# Nanobody edits against a DUF3805 domain protein

The target is a DUF3805 domain-containing protein from Gammaproteobacteria: MTTANHPLWTAHCPQDWVMETDEDSVLLYDPDNGVGTLEISCFCKEDGSTTAEELLDLAADTIASGARRMDVNLGGMDGLLFFYTEEGMAWKEWYLAAGSCIFFITYDCPEELEGAEDDELVEIIGSLKIK

The starting binder is a nanobody (VHH): QVKLQQSGGGLVQPGGSLRLSCAASESTSSILSNGWYRQAPGNQRELVATIYRGDHYMYADSVKGRFTISRDNAKNTVYLQMNNLEPGDTAVYYCNLRVRRSGGTKELYWGQGTQVTVSS

Predicted structure:
């Protein structure tokens, strides 16, 4: 029920989650009761809308790895969601088109806790708005 | 306790269409998501599509552009419109409903399953 505020975008997140800025990205997590970390990066071009081809180019390494994927629409943004497990951690990656911008979003948590924060993740990501 | 009643499956030829329905026994303002899963013999149950509170949605890559999930809140019913069906879509389809209760507890309900068969 609070606002995460970045120069390029805003999002709503649960009241107990904290926001940390790490250079060009934002980390969101619940320090007391949380299980994972959400990282949001945003890249914008001067003109033109983000194309599906641009999302695929950005995700090329993840596609090549064979990660399971889904086609998503979150907050009106079309894109891709990938899932994989690495070194005991469950990972999610989102590539979302937002007008002239791309959101690149990652989340990781211990593999045995996968899914525990999925509802919170969808609500945060679905609330993203470009300023 | 919410009960989910599924309907709409059956036998269809390749290229055909079916619409699956999943009706909840009562409404709740606490809905988090509705999902459709499928399980073919010898395989694990797989996610097909999900629609969330706020109308966010996801589709498995294998059904992209052919299947559409939708929800009618007035009827407490979620649908899966399946077009251009292929033999590989043959499976038992299950709907689910995720809700948040008073006190923050999350609950998951499953429908009984509906057979979809696409004959070659």
């Amino acid at each position: 029920m609070t606002t995460a505020n970045h120069p390029l975008w805003t999002a709503h997140c649960p009241q107990d989650w904290v926001m940390e800025t790490d250079e060009d990205s934002v980390l969101l997590y619940d320090p007391d009761n949380g299980v994972g970390t959400l990282e949001i990066s945003c890249f914008c071009k001067e003109d033109g809308s983000t194309t599906a081809e641009e999302l695929l180019d950005l995700a090329a390494d993840t596609i090549a790895s064979g990660a399971r994927r889904m086609d998503v629409n979150l907050g009106g943004m079309d894109g891709l969601l990938f899932f994989y497990t690495e070194e005991g951690m469950a990972w999610k990656e989102w590539y979302l088109a937002a007008g002239s911008c791309i959101f690149f979003i990652t989340y990781d948590c211990p593999e045995e806790l996968e899914g525990a924060e999925d509802d919170e993740l969808v609500e945060i990501i679905g609330s993203l708005k470009i300023k | 306790q919410v009960k989910l009643q599924q309907s709409g499956g059956g036998l269809v030829q390749p290229g055909g269409s079916l619409r699956l329905s999943c009706a909840a026994s009562e409404s709740t303002s606490s809905i988090l998501s509705n999902g459709w899963y499928r399980q073919a013999p010898g395989n694990q149950r797989e996610l097909v599509a999900t629609i969330y509170r706020g109308d966010h949605y996801m589709y498995a890559d294998s059904v992209k552009g052919r299947f559409t999930i939708s929800r009618d809140n007035a009827k407490n019913t979620v649908y899966l419109q399946m077009n251009n069906l292929e033999p590989g879509d043959t499976a038992v389809y299950y709907c689910n409903l995720r809700v948040r209760r008073s006190g923050g507890t999350k609950e998951l309900y499953w429908g009984q399953g509906t057979q979809v068969t696409v004959s070659s």

The site has two parts. A strand region runs from target R69 to L74, with L81 nearby and G75 in the adjoining loop. A helical region presents acidic D119, E120 and E123, along with V122 and G126. The binder's CDR2 spans both regions, CDR1 and CDR3 meet the helix, and framework residues reach the strand. Numbering is sequential along each chain and follows no antibody scheme.

All structures and binding outcomes here are computed, not measured. Each variant is made from the template, the best design so far, and compared with it.

## CDR loops facing the helix

What happens with L32->I in CDR1 and T105->E in CDR3? Predicted binding is stronger, and this variant becomes the template. I32 rests against target D119 as leucine did, while position 105 makes no lasting contact in either form. Elsewhere, binder R100 gains a salt bridge with target E123, and binder K106 settles against target D119. The edits may help arrange CDR3 over the acidic helix, but neither can be credited separately.

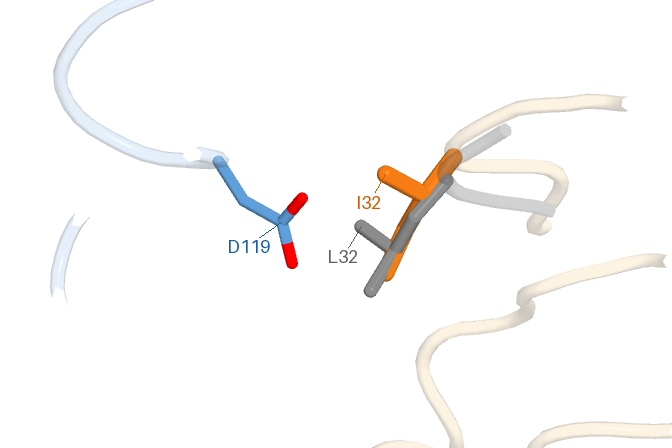
The L32->I edit beside target D119, with the old side chain in gray, the new one in orange and target residues in blue. Throughout, dashed lines are the polar contacts of just the one model drawn; only those that persist from model to model count as bonds in the text.

How does Y52->T in CDR2 fare? Predicted binding is far weaker, so the template keeps tyrosine. Y52 lies against target V122, whereas the threonine variant cannot be placed reliably on the target. Threonine is probably too short to cover the nonpolar valine as an aromatic ring can.

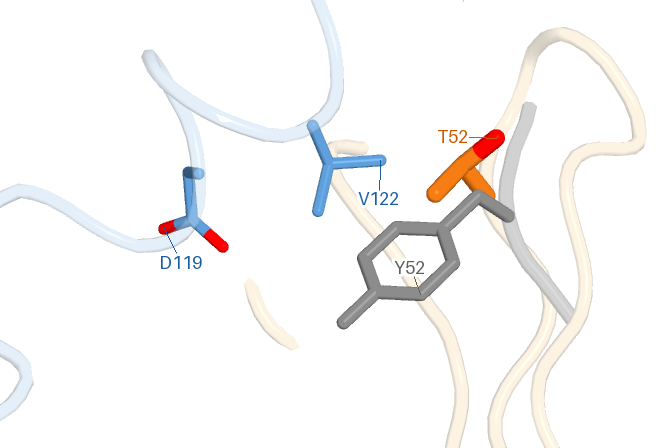
The Y52->T edit with target D119 and V122.

What does I32->Y do in CDR1? It is expected to hurt, and I32 stays. Tyrosine still touches target D119, and binder K106 even gains a hydrogen bond to the backbone of target A116. These contacts do not explain the loss, though a bulky ring may fit this spot less comfortably than leucine or isoleucine.

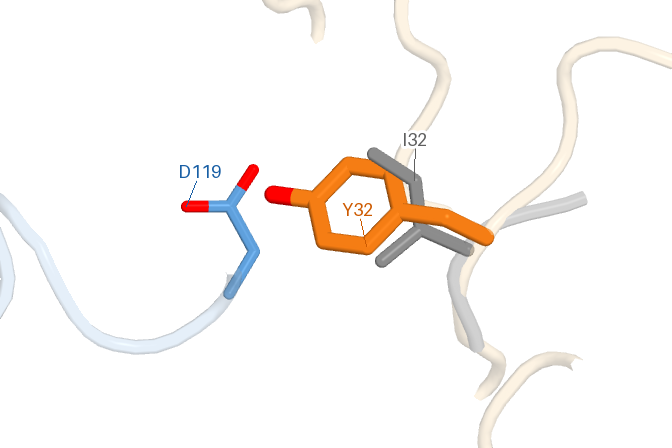
The I32->Y edit next to target D119.

## CDR2 across the strand and helix

What follows from H56->N and Y57->W, neighbors in CDR2? Predicted binding is essentially unchanged, and the template stands. N56 keeps histidine's contact with target L74 and its hydrogen bond to the G75 backbone, but no longer reaches V122 or G126. W57 preserves the contact and backbone pairing with target N73 and extends onto V72. Binder R100 gains a salt bridge with target E120, while binder K64 loses its bridge to target D71. Gains and losses may roughly cancel.

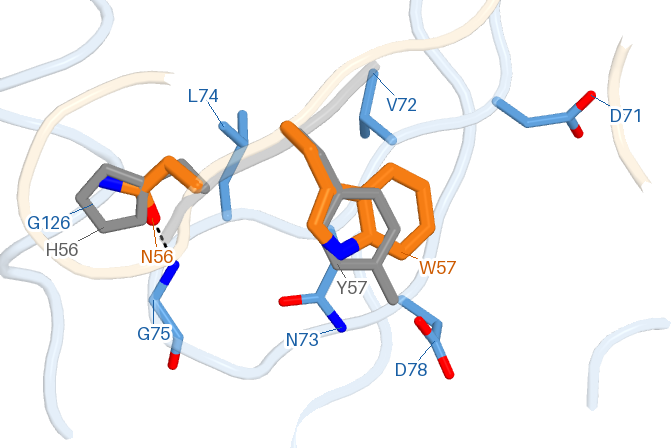
The H56->N and Y57->W edits around target V72, N73, L74 and G75.

What is the effect of Y52->L in CDR2 with R100->Y in CDR3? The pair is predicted to weaken binding sharply and is discarded. In the template, Y52 covers target V122 and R100 forms a salt bridge with target E123; the variant has no dependable bound arrangement. Leucine is nonpolar but lacks a flat ring, and tyrosine lacks arginine's charge. The threonine result makes position 52 a suspect, without settling the matter.

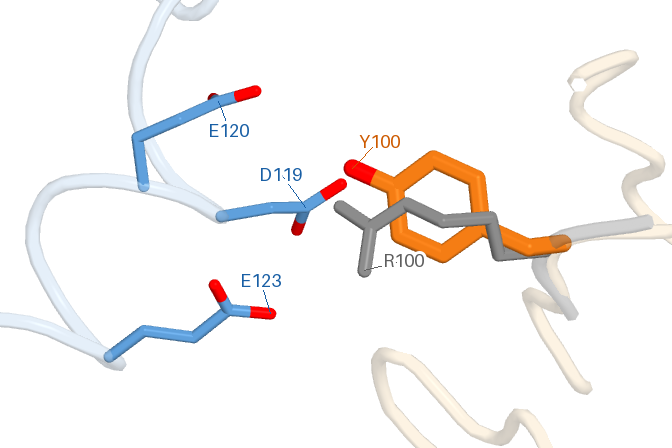
The R100->Y edit laid onto the template's pose, near target D119, E120 and E123.

How does Y52->G alone compare? It is far inferior by the score, and Y52 remains. Glycine leaves no side chain to meet target V122, and the model cannot settle on a complex. Together with threonine, this suggests that the interface depends on a substantial side chain here.

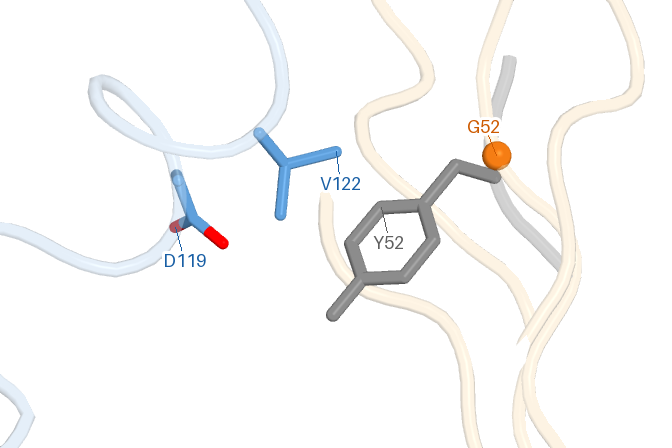
The Y52->G edit with target D119 and V122.

What about H56->S with Y57->W? Predicted binding is improved, and both edits enter the template. S56 retains the contact with target L74 and the hydrogen bond to the G75 backbone, giving up V122 and G126. W57 again adds target V72 to its contacts with N73. The salt bridges from binder R53 to target E123 and from binder K64 to target D71 disappear.

This variant differs from the asparagine version only at position 56, so the predictions prefer serine to asparagine alongside W57. Their contacts are alike, and a better fit of the smaller serine against the target loop is only an inference.

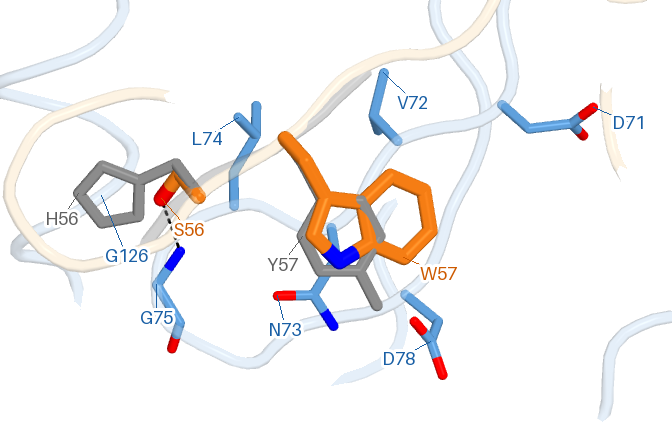
The H56->S and Y57->W edits around target V72, N73, L74 and G75.

What comes of Y52->N in CDR2 together with K106->G in CDR3? Predicted binding is greatly reduced, and neither edit is kept. Y52 covers target V122 in the template, and K106 lies along target D119 while forming salt bridges with D119 and E120. The variant's placement is uncertain. Losing either the ring or the positive charge could account for this.

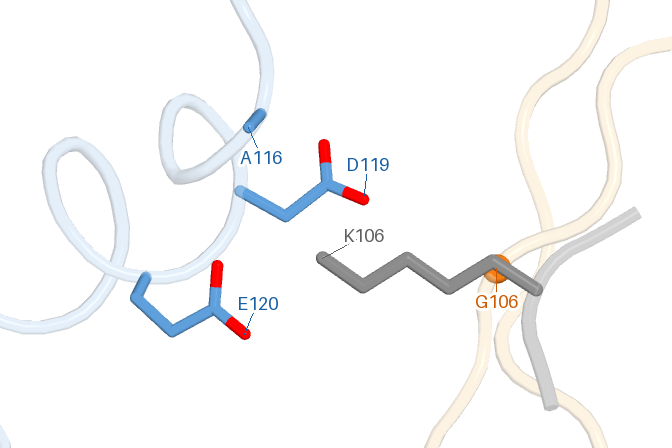
The K106->G edit near target A116, D119 and E120.

How do S56->Y and M58->S in CDR2 perform? They are expected to hurt severely, so the template holds. S56 sits against target L74 and G75, and M58 fills a nonpolar patch formed by target M70, V72 and L81. No trustworthy complex emerges for the variant. Tyrosine may crowd the loop, and a short, polar serine would leave the patch poorly covered, but these effects cannot be separated.

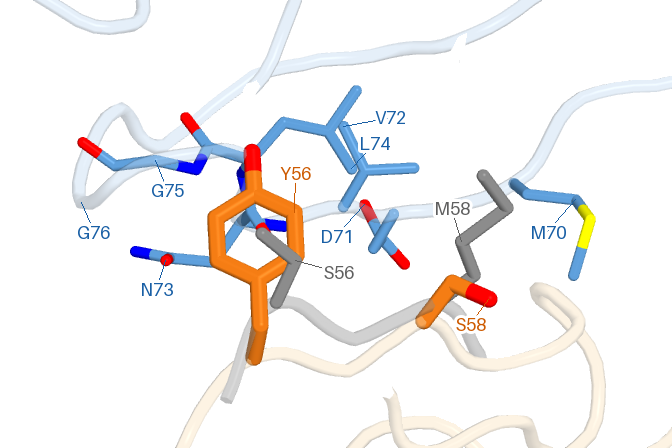
The S56->Y and M58->S edits laid onto the template's pose, along target M70 to G76.

What if S56->Y is paired with I32->Y in CDR1? Predicted binding is much weaker, and the variant is set aside. Rings replace the side chains that meet target L74 and G75 and target D119, and the binder's position becomes unreliable. I32->Y alone cost less on an earlier template, which suggests that Y56 adds to the damage.

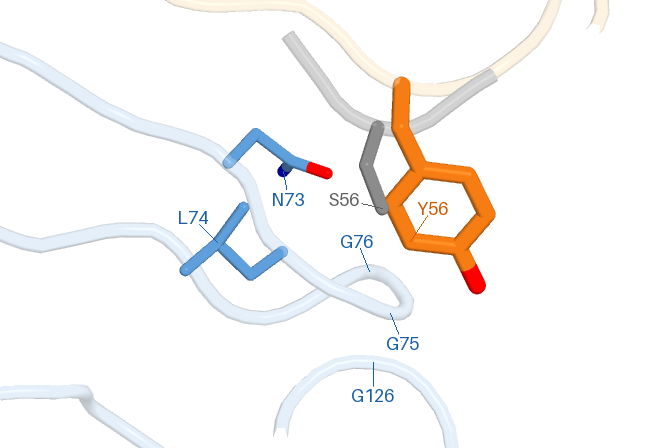
The S56->Y edit laid onto the template's pose, near target L74, G75 and G126.

What does W57->Q do on its own in CDR2? It is predicted to weaken binding greatly, and W57 stays. Glutamine keeps the backbone hydrogen bond with target N73 but loses tryptophan's packing against V72 and N73. Binder K64 regains its salt bridge with target D71 while approaching the like-charged R69, and binder K106 loses its packing against target D119. Backbone pairing appears insufficient without a ring, whether tyrosine or tryptophan, lying over the strand.

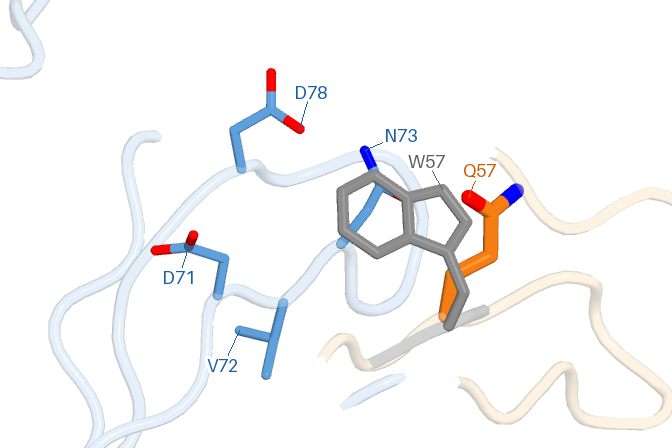
The W57->Q edit beside target D71, V72 and N73.

## The rim and core of the interface

How does G54->D in CDR2 turn out? It is expected to help, and D54 joins the template. Glycine makes no persistent contact, and aspartate only grazes target G75 and G126. Binder K64 recovers its salt bridge with target D71. So light a touch explains little, though aspartate may steady the CDR2 turn.

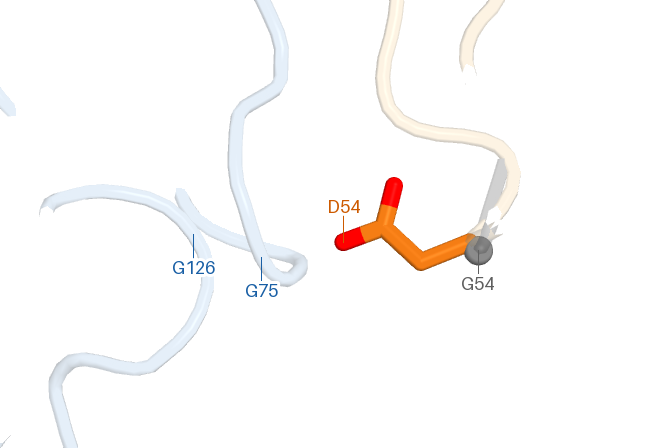
The G54->D edit near target G75 and G126.

What results from T28->V in CDR1 and L108->D in CDR3? The variant is superior by the score and becomes the template. Neither position holds a contact with the target before or after. Binder R98, however, now lies against target D119, its salt-bridge partner. An indirect effect on loop shape is plausible, but the contacts do not reveal which edit matters.

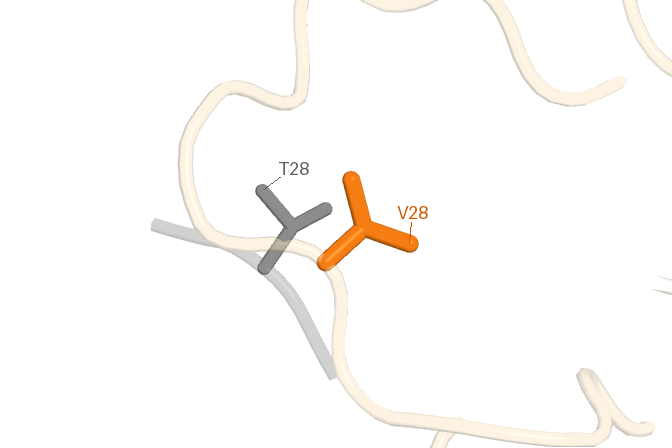
The T28->V edit, with no target residue close enough to be drawn.

What happens with Y52->F and S56->R in CDR2? Predicted binding is drastically reduced, and the template is retained. The original residues meet target V122 and target L74 and G75, respectively, whereas the variant finds no convincing placement. Phenylalanine keeps the ring and drops only the hydroxyl, while arginine brings length and charge to a spot that suits serine. Crowding at position 56 is a reasonable guess, but a role for the hydroxyl cannot be excluded.

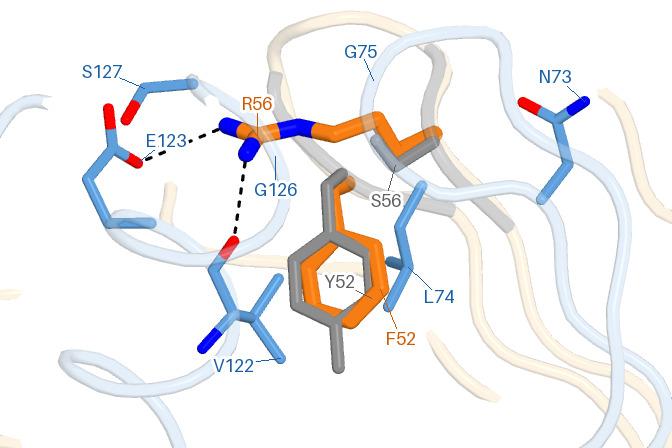
The Y52->F and S56->R edits near target L74, G75, V122 and G126.

## CDR3 and CDR2 beside the helix

How do R98->Y and K106->N in CDR3 compare with the template? Predicted binding is far weaker, so both basic residues stay. R98 has packing and a salt bridge with target D119, but tyrosine merely brushes G115 and D119. K106 rests on target D119 and bridges to D119 and E120, whereas asparagine offers just a hydrogen bond to D119. Neutral side chains seem a poor match for this acidic patch, although each edit's share is unknown.

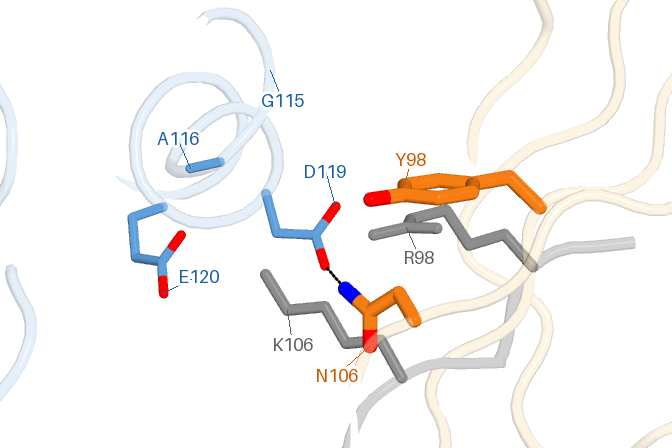
The R98->Y and K106->N edits with target G115, D119 and E120.

What is the effect of D54->W in CDR2? It is expected to hurt badly, and D54 is kept. Aspartate's faint contact with target G75 and G126 disappears, and tryptophan establishes none of its own. Binder W57 also loses a contact with target D71. Since glycine works here without touching the target, the likelier cause is a bulky ring disturbing the turn.

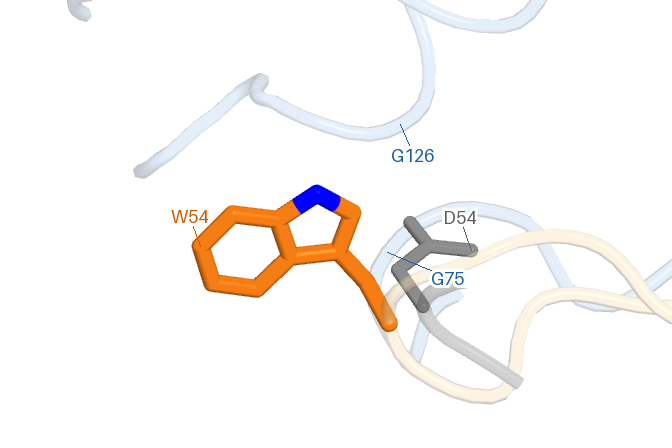
The D54->W edit near target G75 and G126.

What does R100->T do in CDR3? Predicted binding is about the same, and the template keeps R100. Arginine's salt bridge with target E123 is lost, and threonine makes no sustained contact. That bridge appears dispensable, perhaps because water competes well for these charges.

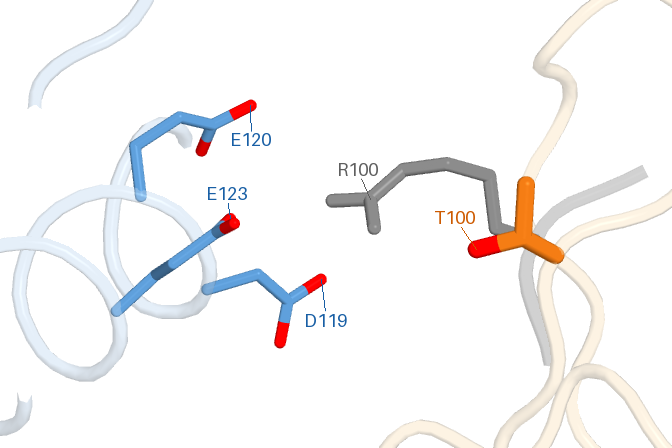
The R100->T edit with target D119, E120 and E123.

## What the target wants from a binder

The best design carries T28->V, L32->I, G54->D, H56->S, Y57->W, T105->E and L108->D. Its predicted binding is far stronger than that of the starting nanobody, and its interface is modelled with confidence.

Its sequence is: QVKLQQSGGGLVQPGGSLRLSCAASESVSSIISNGWYRQAPGNQRELVATIYRDDSWMYADSVKGRFTISRDNAKNTVYLQMNNLEPGDTAVYYCNLRVRRSGGEKEDYWGQGTQVTVSS

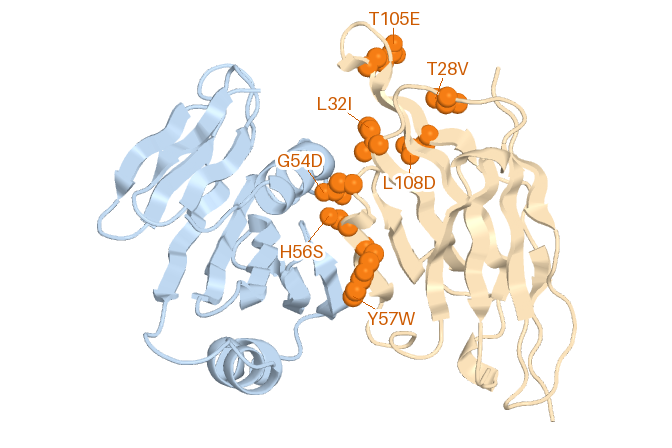
The whole final complex, with the target in pale blue, the binder in pale orange and the side chains that differ from the start as orange spheres.

Along the target strand, the predictions favor backbone pairing from binder positions 57 and 59 to target N73 and D71, with an aromatic ring at 57. Binder M58 covers the nonpolar patch of target M70, V72 and L81, though it is never edited alone. Beside target L74 and G75, the predictions favor a small polar residue at binder position 56, with serine ahead of asparagine.

On the helix, they favor binder Y52 over target V122, an aliphatic residue at binder position 32, and positive charge from binder R98 and K106, taken together, facing target D119 and E120. Binder position 100 can do without its charge. At the rim, aspartate is preferred at binder position 54.

The predictions argue against shrinking binder Y52, putting glutamine at 57, neutralizing 98 and 106 together, and placing tyrosine at 32 or tryptophan at 54. Tyrosine and arginine at 56 also look unfavorable, although each appears only alongside another edit.